# Minibinder variants against a winged helix DNA-binding domain-containing protein

The target was a winged helix DNA-binding domain-containing protein from the PVC group.

Target sequence: MQPLDIQQLDTTVHGPVRLGVLAALQVDGPLNFTTLRKRLKVSDGAIGLHLRKLEDTGYIKSSRAFVGRRPQTKYVLTRQGRKAFHAYLDQMQGLLDAVRGRGRQ

Starting binder sequence: SPAEDYARRVIAKGRALARELDANAGSDEEETEEEDKAKVATTTELMEAFMAVFDEPGGSVDILLGALSQLRELVAKLS

Folding the sequences together gives this model.
């Protein structure tokens, strides 16, 4: 039985807002600030802090796009962010499998 | 618990969506913007439900695994 290794979880990814951002961008990116805020049901300030953290870490990047004549900032996963998201899912799977194995014993 | 009840509902919704995606594989029919938004919303709801149960003391590991399985399946099918 392998021990639990919570310390291997990526703390930038682990959390309802940032994990939700990465999932949304993986499935439906690119997305703008307002769409992300609405889908994650958080305040403007909160989503801004989370997006800054993800961008500073290199997991997302912004790009300029236009809707008609209005410029909009759109966010996309980077290759690094996509890898981190899937690695997190794999690590969480392993953690939960290990916990379930202990509960059965 | 309310979080586990919510998670069960979202997992069921995710399973239904995955079945719809499988049934429509190879179809030419285009989906409306509202249908596309609903599919993405289900993925976001799965993450929300997962974290709510994960944060509970004694939250069910089986529910967590179910939510994670549906999330991984939908991400693969919708990406």
């Amino acid at each position: 039985m392998q021990p639990l290794d919570i310390q291997q979880l990526d703390t930038t990814v682990h959390g309802p807002v940032r994990l939700g951002v990465l999932a949304a961008l993986q499935v439906d990116g690119p997305l703008n600030f307002t769409t992300l805020r609405k889908r994650l049901k958080v305040s403007d300030g909160a989503i801004g802090l989370h997006l800054r953290k993800l961008e500073d870490t290199g997991y997302i990047k912004s790009s300029r796009a236009f809707v008609g004549r209005r410029p909009q900032t759109k966010y996309v996963l980077t290759r690094q962010g996509r890898k981190a998201f899937h690695a997190y899912l794999d690590q969480m799977q392993g953690l939960l499998d290990a916990v379930r194995g202990r509960g059965r014993q | 618990s309310p979080a586990e009840d919510y998670a069960r509902r979202v997992i069921a919704k995710g399973r239904a969506l995955a079945r719809e995606l499988d049934a429509n594989a190879g179809s030419d029919e285009e989906e409306t913007e509202e249908e596309d938004k609903a599919k993405v919303a289900t993925t976001t709801e799965l993450m929300e439900a997962f974290m709510a149960v994960f944060d509970e003391p004694g939250g069910s590991v089986d529910i967590l695994l179910g939510a994670l399985s549906q999330l991984r399946e939908l991400v693969a099918k919708l990406s």

All structures and outcomes here were computed, not measured in an assay.

Candidate 1. According to the prediction, p.Thr43Tyr, p.Phe50Gln and p.Arg72Glu made the starting binder far worse at holding the target. No reliable complex emerged. Phe50, on binder helix 2, had packed against target Met92 and Leu96, while Arg72, on helix 3, had formed a salt bridge with target Asp90. A polar amide on a hydrophobic patch and an acid facing an acid were both plausible liabilities.

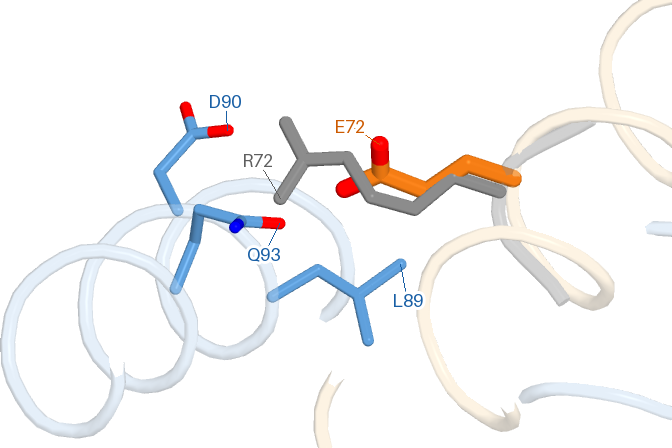
The p.Arg72Glu mutation overlaid on the earlier pose, with the old side chain gray, the new one orange, and target Leu89, Asp90 and Gln93 blue. The close-ups each come from a single predicted structure, whose polar contacts are dashed; some don't hold up in repeat predictions, and the text doesn't count them.

Candidate 2. Carrying p.Phe54Met, p.Leu65Met and p.Ser79Tyr, the binder was predicted to be far weaker than the start, and its placement was uncertain. Phe54 had rested on target His14 and Met92, Leu65 had met target Leu96 and Arg100, and the terminal Ser79 had hydrogen-bonded to target Gln26. The methionines kept the hydrophobic character, so shape may have mattered, or the tyrosine may have been responsible.

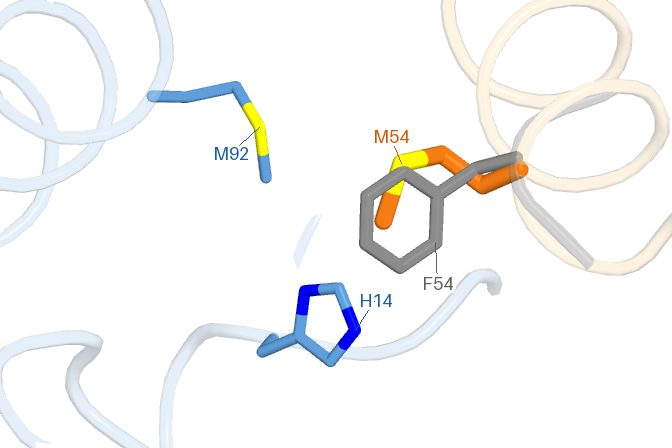
The p.Phe54Met mutation overlaid on the earlier pose, beside target His14 and Met92.

Candidate 3. Applied to helix 2, p.Asp36Arg, p.Thr44Ile and p.Glu48Tyr yielded a far tighter predicted binder than the start. The original residues had made little or no contact. Now Arg36 formed a salt bridge with target Asp28 and hydrogen-bonded to the target's Val27 backbone, while Ile44 packed against target Arg39 and Leu40. Tyr48 lay against target Pro16 and Leu40, hydrogen-bonding to the latter's backbone. The broader interface probably explained the gain, and this became the best design so far.

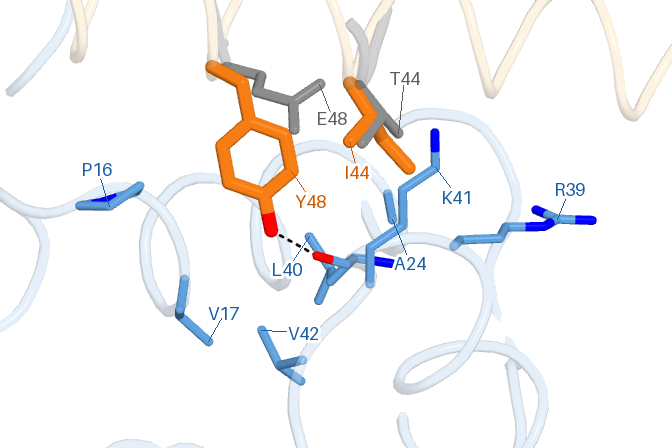
The p.Thr44Ile and p.Glu48Tyr mutations, with target Pro16, Ala24, Arg39 and Leu40.

Candidate 4. In the model, the variant adding p.Leu64Ile, p.Leu65Pro and p.Leu68Ile seemed to bind far less strongly than candidate 3, with no dependable pose. These helix 3 leucines had covered target Met92, Gln93, Leu96 and Arg100. Proline, which interrupts helical hydrogen bonding, was the obvious suspect, although the beta-branched isoleucines could also have fitted poorly.

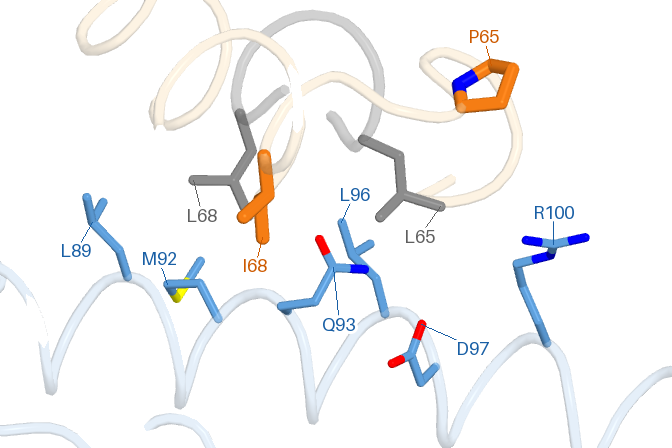
The p.Leu68Ile and p.Leu65Pro mutations, with target Met92, Gln93, Leu96 and Arg100.

Candidate 5. Together, p.Met51Leu, p.Leu68Tyr and p.Leu78Val were expected to weaken binding greatly relative to candidate 3. The model could not settle on a complex. Met51 had lain across target His14, Gly15 and Pro16, a contour that branched leucine might follow less easily. Tyrosine added bulk where Leu68 had met target Met92, and valine shortened the side chain that had reached target Val27.

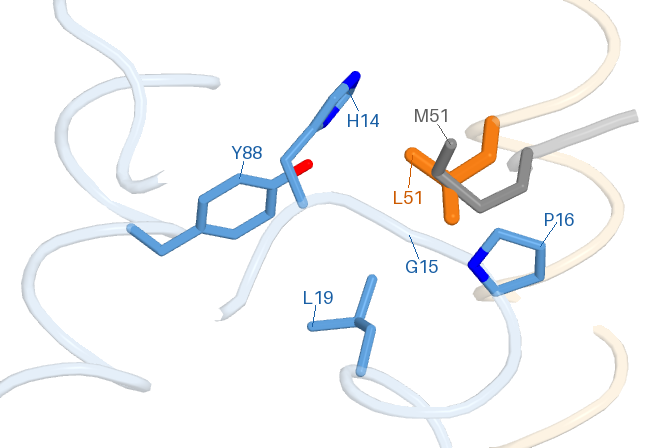
The p.Met51Leu mutation, near target His14, Gly15 and Pro16.

Candidate 6. By the prediction, p.Phe54Arg, p.Leu65Glu and p.Leu68Phe left the binder far worse at holding the target than candidate 3, without a trustworthy pose. Charges replaced hydrophobic side chains that had covered target Met92 and Leu96. Burying those charges would probably be costly, though the ring at position 68 may have contributed.

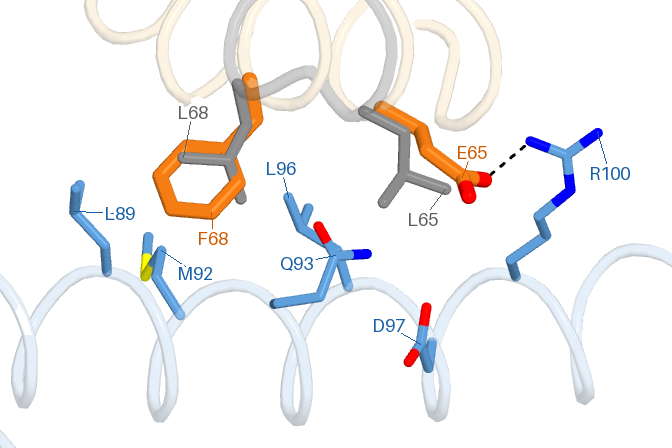
The p.Leu68Phe and p.Leu65Glu mutations, with target Met92, Leu96, Asp97 and Arg100.

Candidate 7. With p.Tyr48Asn, p.Phe50His and p.Val75Ala, the binder was computed to be much weaker than candidate 3 and could not be placed reliably. Every mutation reduced nonpolar surface: Tyr48 had covered target Pro16 and Leu40, Phe50 target Met92 and Leu96, and Val75 target Val27 and Phe85. Lost packing was therefore a reasonable explanation.

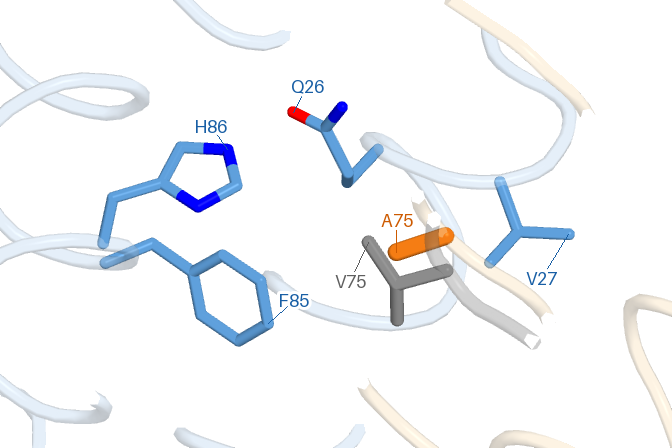
The p.Val75Ala mutation, near target Val27 and Phe85.

Candidate 8. Introducing p.Arg36Ala, p.Ile44Val and p.Leu68Phe into candidate 3 yielded a far looser predicted binder with no convincing pose. Alanine could not keep the salt bridge to target Asp28, and valine offered less surface to target Arg39 and Leu40. Phe68 had also appeared in candidate 6, but neither combination isolated its effect.

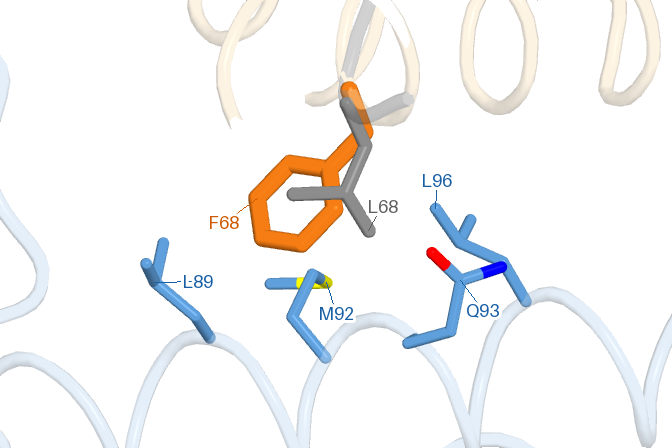
The p.Leu68Phe mutation, among target Leu89, Met92, Gln93 and Leu96.

Candidate 9. The variant with p.Thr43Ser, p.Arg72Glu and p.Ser79Phe appeared, as modelled, to bind far less strongly than candidate 3. Its docking was unresolved. Thr43 had made no stable contact, whereas Arg72 had engaged target Leu89 and Asp90, and Ser79 target Gln26. As in candidate 1, charge reversal was a likely problem, perhaps compounded by losing the Ser79 hydroxyl.

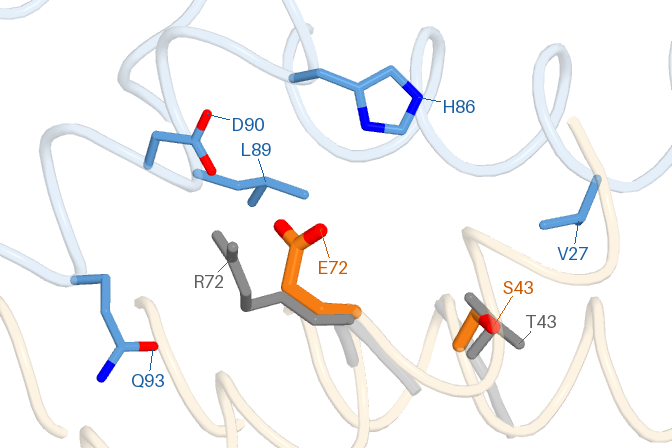
The p.Arg72Glu and p.Thr43Ser mutations overlaid on the earlier pose, with target Val27, Leu89 and Asp90.

Candidate 10. The mutations p.Tyr48Ile, p.Leu68Lys and p.Ser79Thr were expected to weaken binding sharply, leaving candidate 3 the best design so far. No credible complex was available to inspect. Isoleucine could not reproduce the Tyr48 hydrogen bond to the target's Leu40 backbone, but a charged lysine where Leu68 had packed against target Met92 may have mattered more.

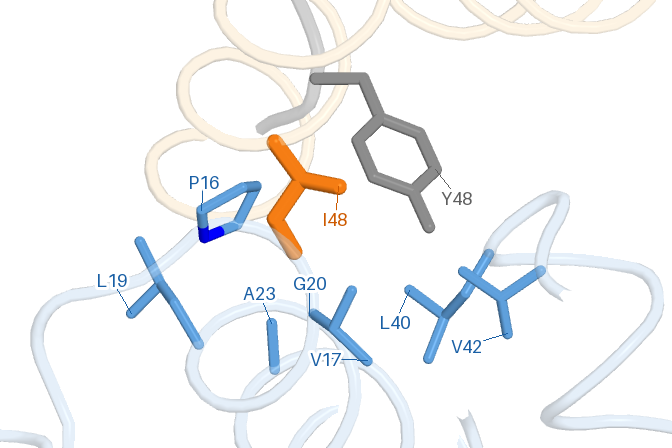
The p.Tyr48Ile mutation, near target Pro16, Val17 and Leu40.

Candidate 11. According to the prediction, p.Lys37Glu, p.Met47Val and p.Gln70Val made the binder better at holding the target than candidate 3. The contacts did not explain why. Val47 packed against target Pro16, Leu19 and Gly20 as methionine had, residue 37 still only grazed target Arg39, and residue 70 made no lasting contact. All three mutations were carried forward in the new best design so far.

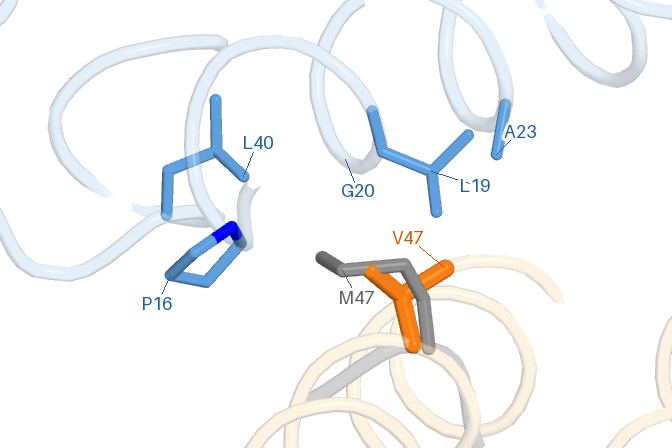
The p.Met47Val mutation, beside target Pro16, Leu19 and Gly20.

Candidate 12. Carrying p.Val61Gln, p.Leu64Val and p.Val75Tyr on helix 3, the binder was predicted to be far weaker than candidate 11. Gln61 kept contact with target Val99 but lost Arg100, and Tyr75 met target Gln26 and His86 instead of Val27 and Phe85. Val64 still touched target Leu96, although binder Phe50 no longer did. The altered side chains may have unsettled packing on both helices.

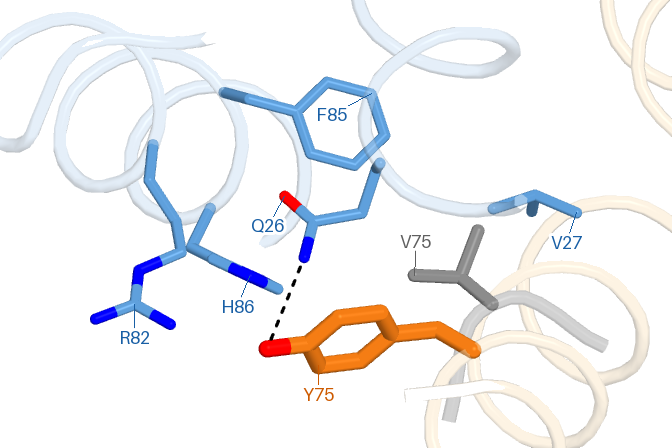
The p.Val75Tyr mutation, with target Gln26, Val27, Phe85 and His86.

Candidate 13. Applied to candidate 11, p.Arg36His, p.Val61Ile and p.Arg72Lys yielded a binder of about equal predicted strength and were not kept. His36 replaced the salt bridge to target Asp28 with a hydrogen bond and packing, and Ile61 still met target Val99 and Arg100. Lys72 lost the hydrogen bond to the target's Leu89 backbone but kept the Asp90 salt bridge, while binder Asp62 gained one with target Arg104. Preserving each site's general chemistry apparently sufficed.

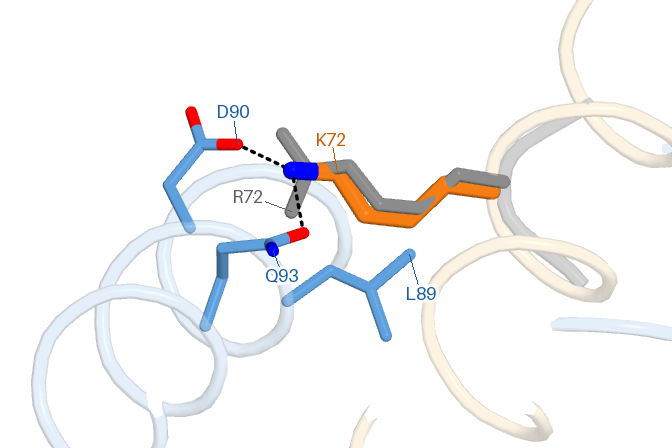
The p.Arg72Lys mutation, beside target Leu89, Asp90 and Gln93.

Candidate 14. The model suggested that the variant with p.Phe54Thr, p.Leu64Tyr and p.Leu78His bound far less strongly than candidate 11. Thr54 lost the packing against target His14 and Met92, although Tyr64 and His78 still touched target Leu96 and Val27, respectively. The His78 backbone gained a hydrogen bond to target Gln26, but binder Ser79 lost its bonds there, and binder Glu31 approached the like-charged target Asp28. Losing the Phe54 ring was one of several plausible causes.

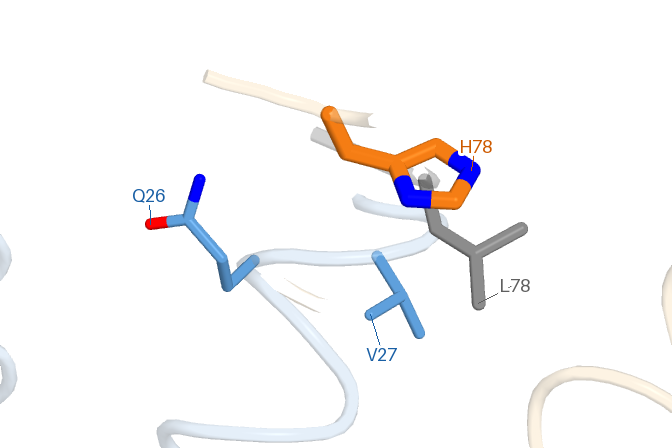
The p.Leu78His mutation, with the old binder overlaid on the new pose beside target Gln26 and Val27.

Candidate 15. Together, p.Thr42Ile, p.Tyr48Met and p.Ala76Arg were expected to leave binding about as it was, and candidate 11 remained the best design so far. Positions 42 and 76 made no stable target contact before or after. Met48 retained the packing against target Pro16 and Leu40 without tyrosine's hydrogen bond, suggesting that covering this patch mattered more than the hydroxyl did.

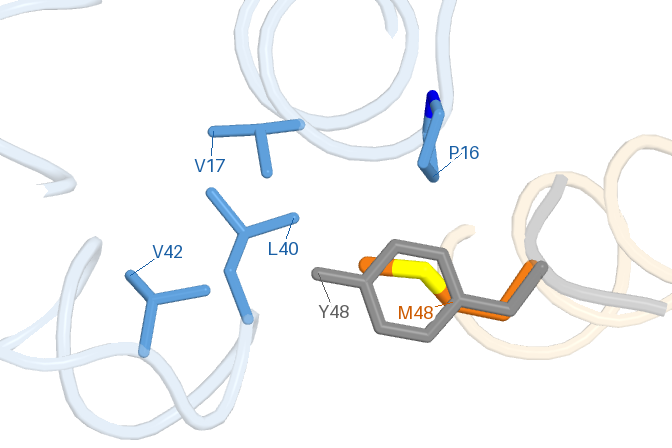
The p.Tyr48Met mutation, with target Pro16, Val17, Leu40 and Val42.

Candidate 16. In the prediction, p.Val40Trp, p.Leu74Trp and p.Leu78Ala made the binder far worse at holding the target than candidate 11. Trp40 hydrogen-bonded to target Asp28 and reached target Thr35, but gave up target Val27, as did binder Val75. Trp74 only brushed that valine, and the smaller Ala78 still touched it. The new contacts apparently did not compensate for poorer enclosure of target Val27.

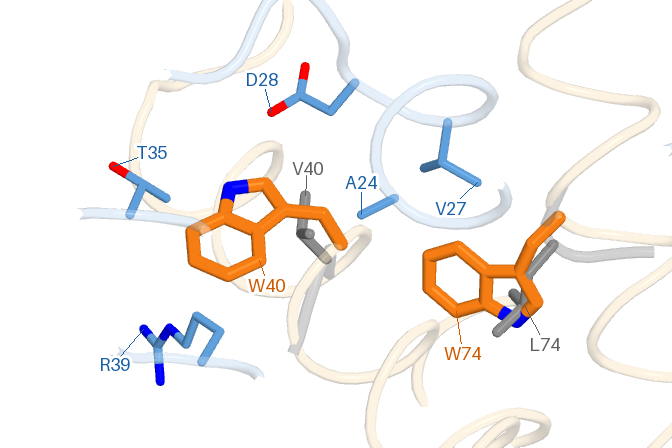
The p.Val40Trp and p.Leu74Trp mutations, with target Val27, Asp28, Thr35 and Arg39.

Candidate 17. With p.Leu64Asp, p.Leu68Lys and p.Leu74Phe, the binder was computed to be far weaker than candidate 11 and had no well-defined pose. Leu64 had packed against target Leu96 and Leu68 against target Met92 and Gln93, while Leu74 had made no persistent contact. As in candidates 6 and 10, charges probably suited this largely hydrophobic stretch poorly.

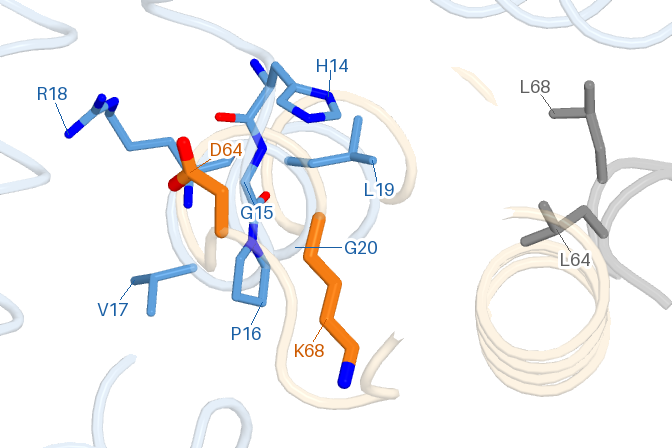
The p.Leu68Lys and p.Leu64Asp mutations overlaid on the earlier pose, with target residues His14 through Gly20.

Candidate 18. Adding p.Thr43Trp, p.Val61Glu and p.Val75Met to candidate 11 yielded a much looser predicted binder. Where Thr43 had only skimmed target Ala23, Trp43 packed against it and target Val27 and Phe85. Met75 left target Val27 and spread over Gln26, Phe85, His86 and Leu89. However, Glu61 lost target Arg100, binder Ile44 lost target Arg39, and binder Val47 lost target Pro16 and Gly20. The added bulk may have levered helix 2 out of position.

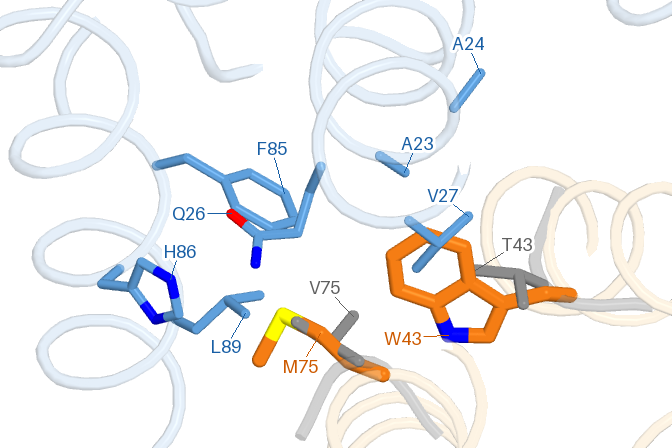
The p.Val75Met and p.Thr43Trp mutations, with target Ala23, Gln26, Val27 and Phe85.

Candidate 19. The variant with p.Arg36Asn, p.Met51Thr and p.Val75Ser seemed, in the model, to bind less strongly than candidate 11. Asn36 touched target Asp28 without a salt bridge, and Thr51 kept target Pro16 but lost His14 and Gly15. Ser75 stayed on target Phe85 and gained a backbone hydrogen bond to target Gln26, yet it lost target Val27, as did binder Val40 and Leu78. The shorter, polar side chains probably covered the target less well.

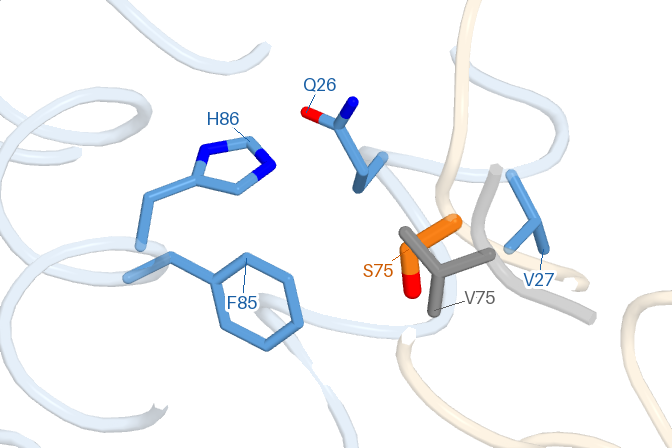
The p.Val75Ser mutation, near target Gln26, Val27 and Phe85.

Candidate 11 was the best design overall, with a confidently modelled interface and far better predicted binding than the start. It carried p.Asp36Arg, p.Lys37Glu, p.Thr44Ile, p.Met47Val, p.Glu48Tyr and p.Gln70Val.

Final binder sequence: SPAEDYARRVIAKGRALARELDANAGSDEEETEEEREAKVATTIELVYAFMAVFDEPGGSVDILLGALSVLRELVAKLS

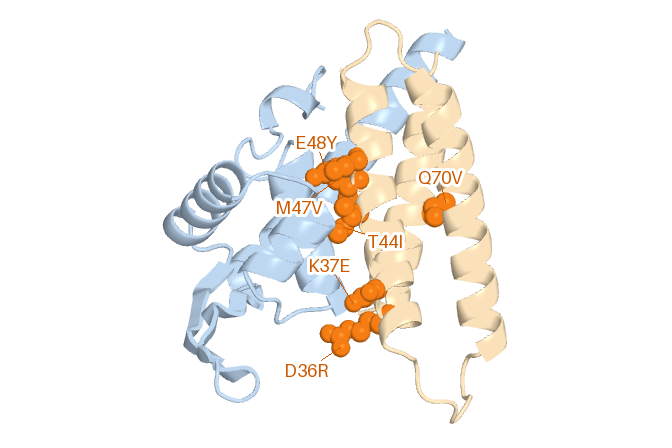
The final complex, with the target pale blue, the binder pale orange, and side chains that differ from the start as orange spheres.

The predictions favored a broad hydrophobic face across binder helices 2 and 3, though mutations always came in groups and each position's preference remained an inference. On helix 2, this meant compact aliphatic residues at 40, 44 and 47, against target Val27, Arg39 and Leu19 respectively, and tyrosine or methionine at 48 over target Pro16 and Leu40. Phe50, Met51 and Phe54 covered the target's His14 loop, Met92 and Leu96. On helix 3, it meant valine or isoleucine at 61, leucines at 64, 65 and 68 along the target helix from Met92 to Arg100, and Val75 and Leu78 around target Val27.

The favored polar partners were arginine or histidine at 36 for target Asp28, arginine or lysine at 72 for target Asp90, and serine at 79 for target Gln26. The predictions argued against charged or small polar residues within the hydrophobic face, an acid at 72, proline in helix 3, and bulky replacements at 40, 43, 68 or 75. Extra contacts from large side chains did not appear to help when existing packing was lost.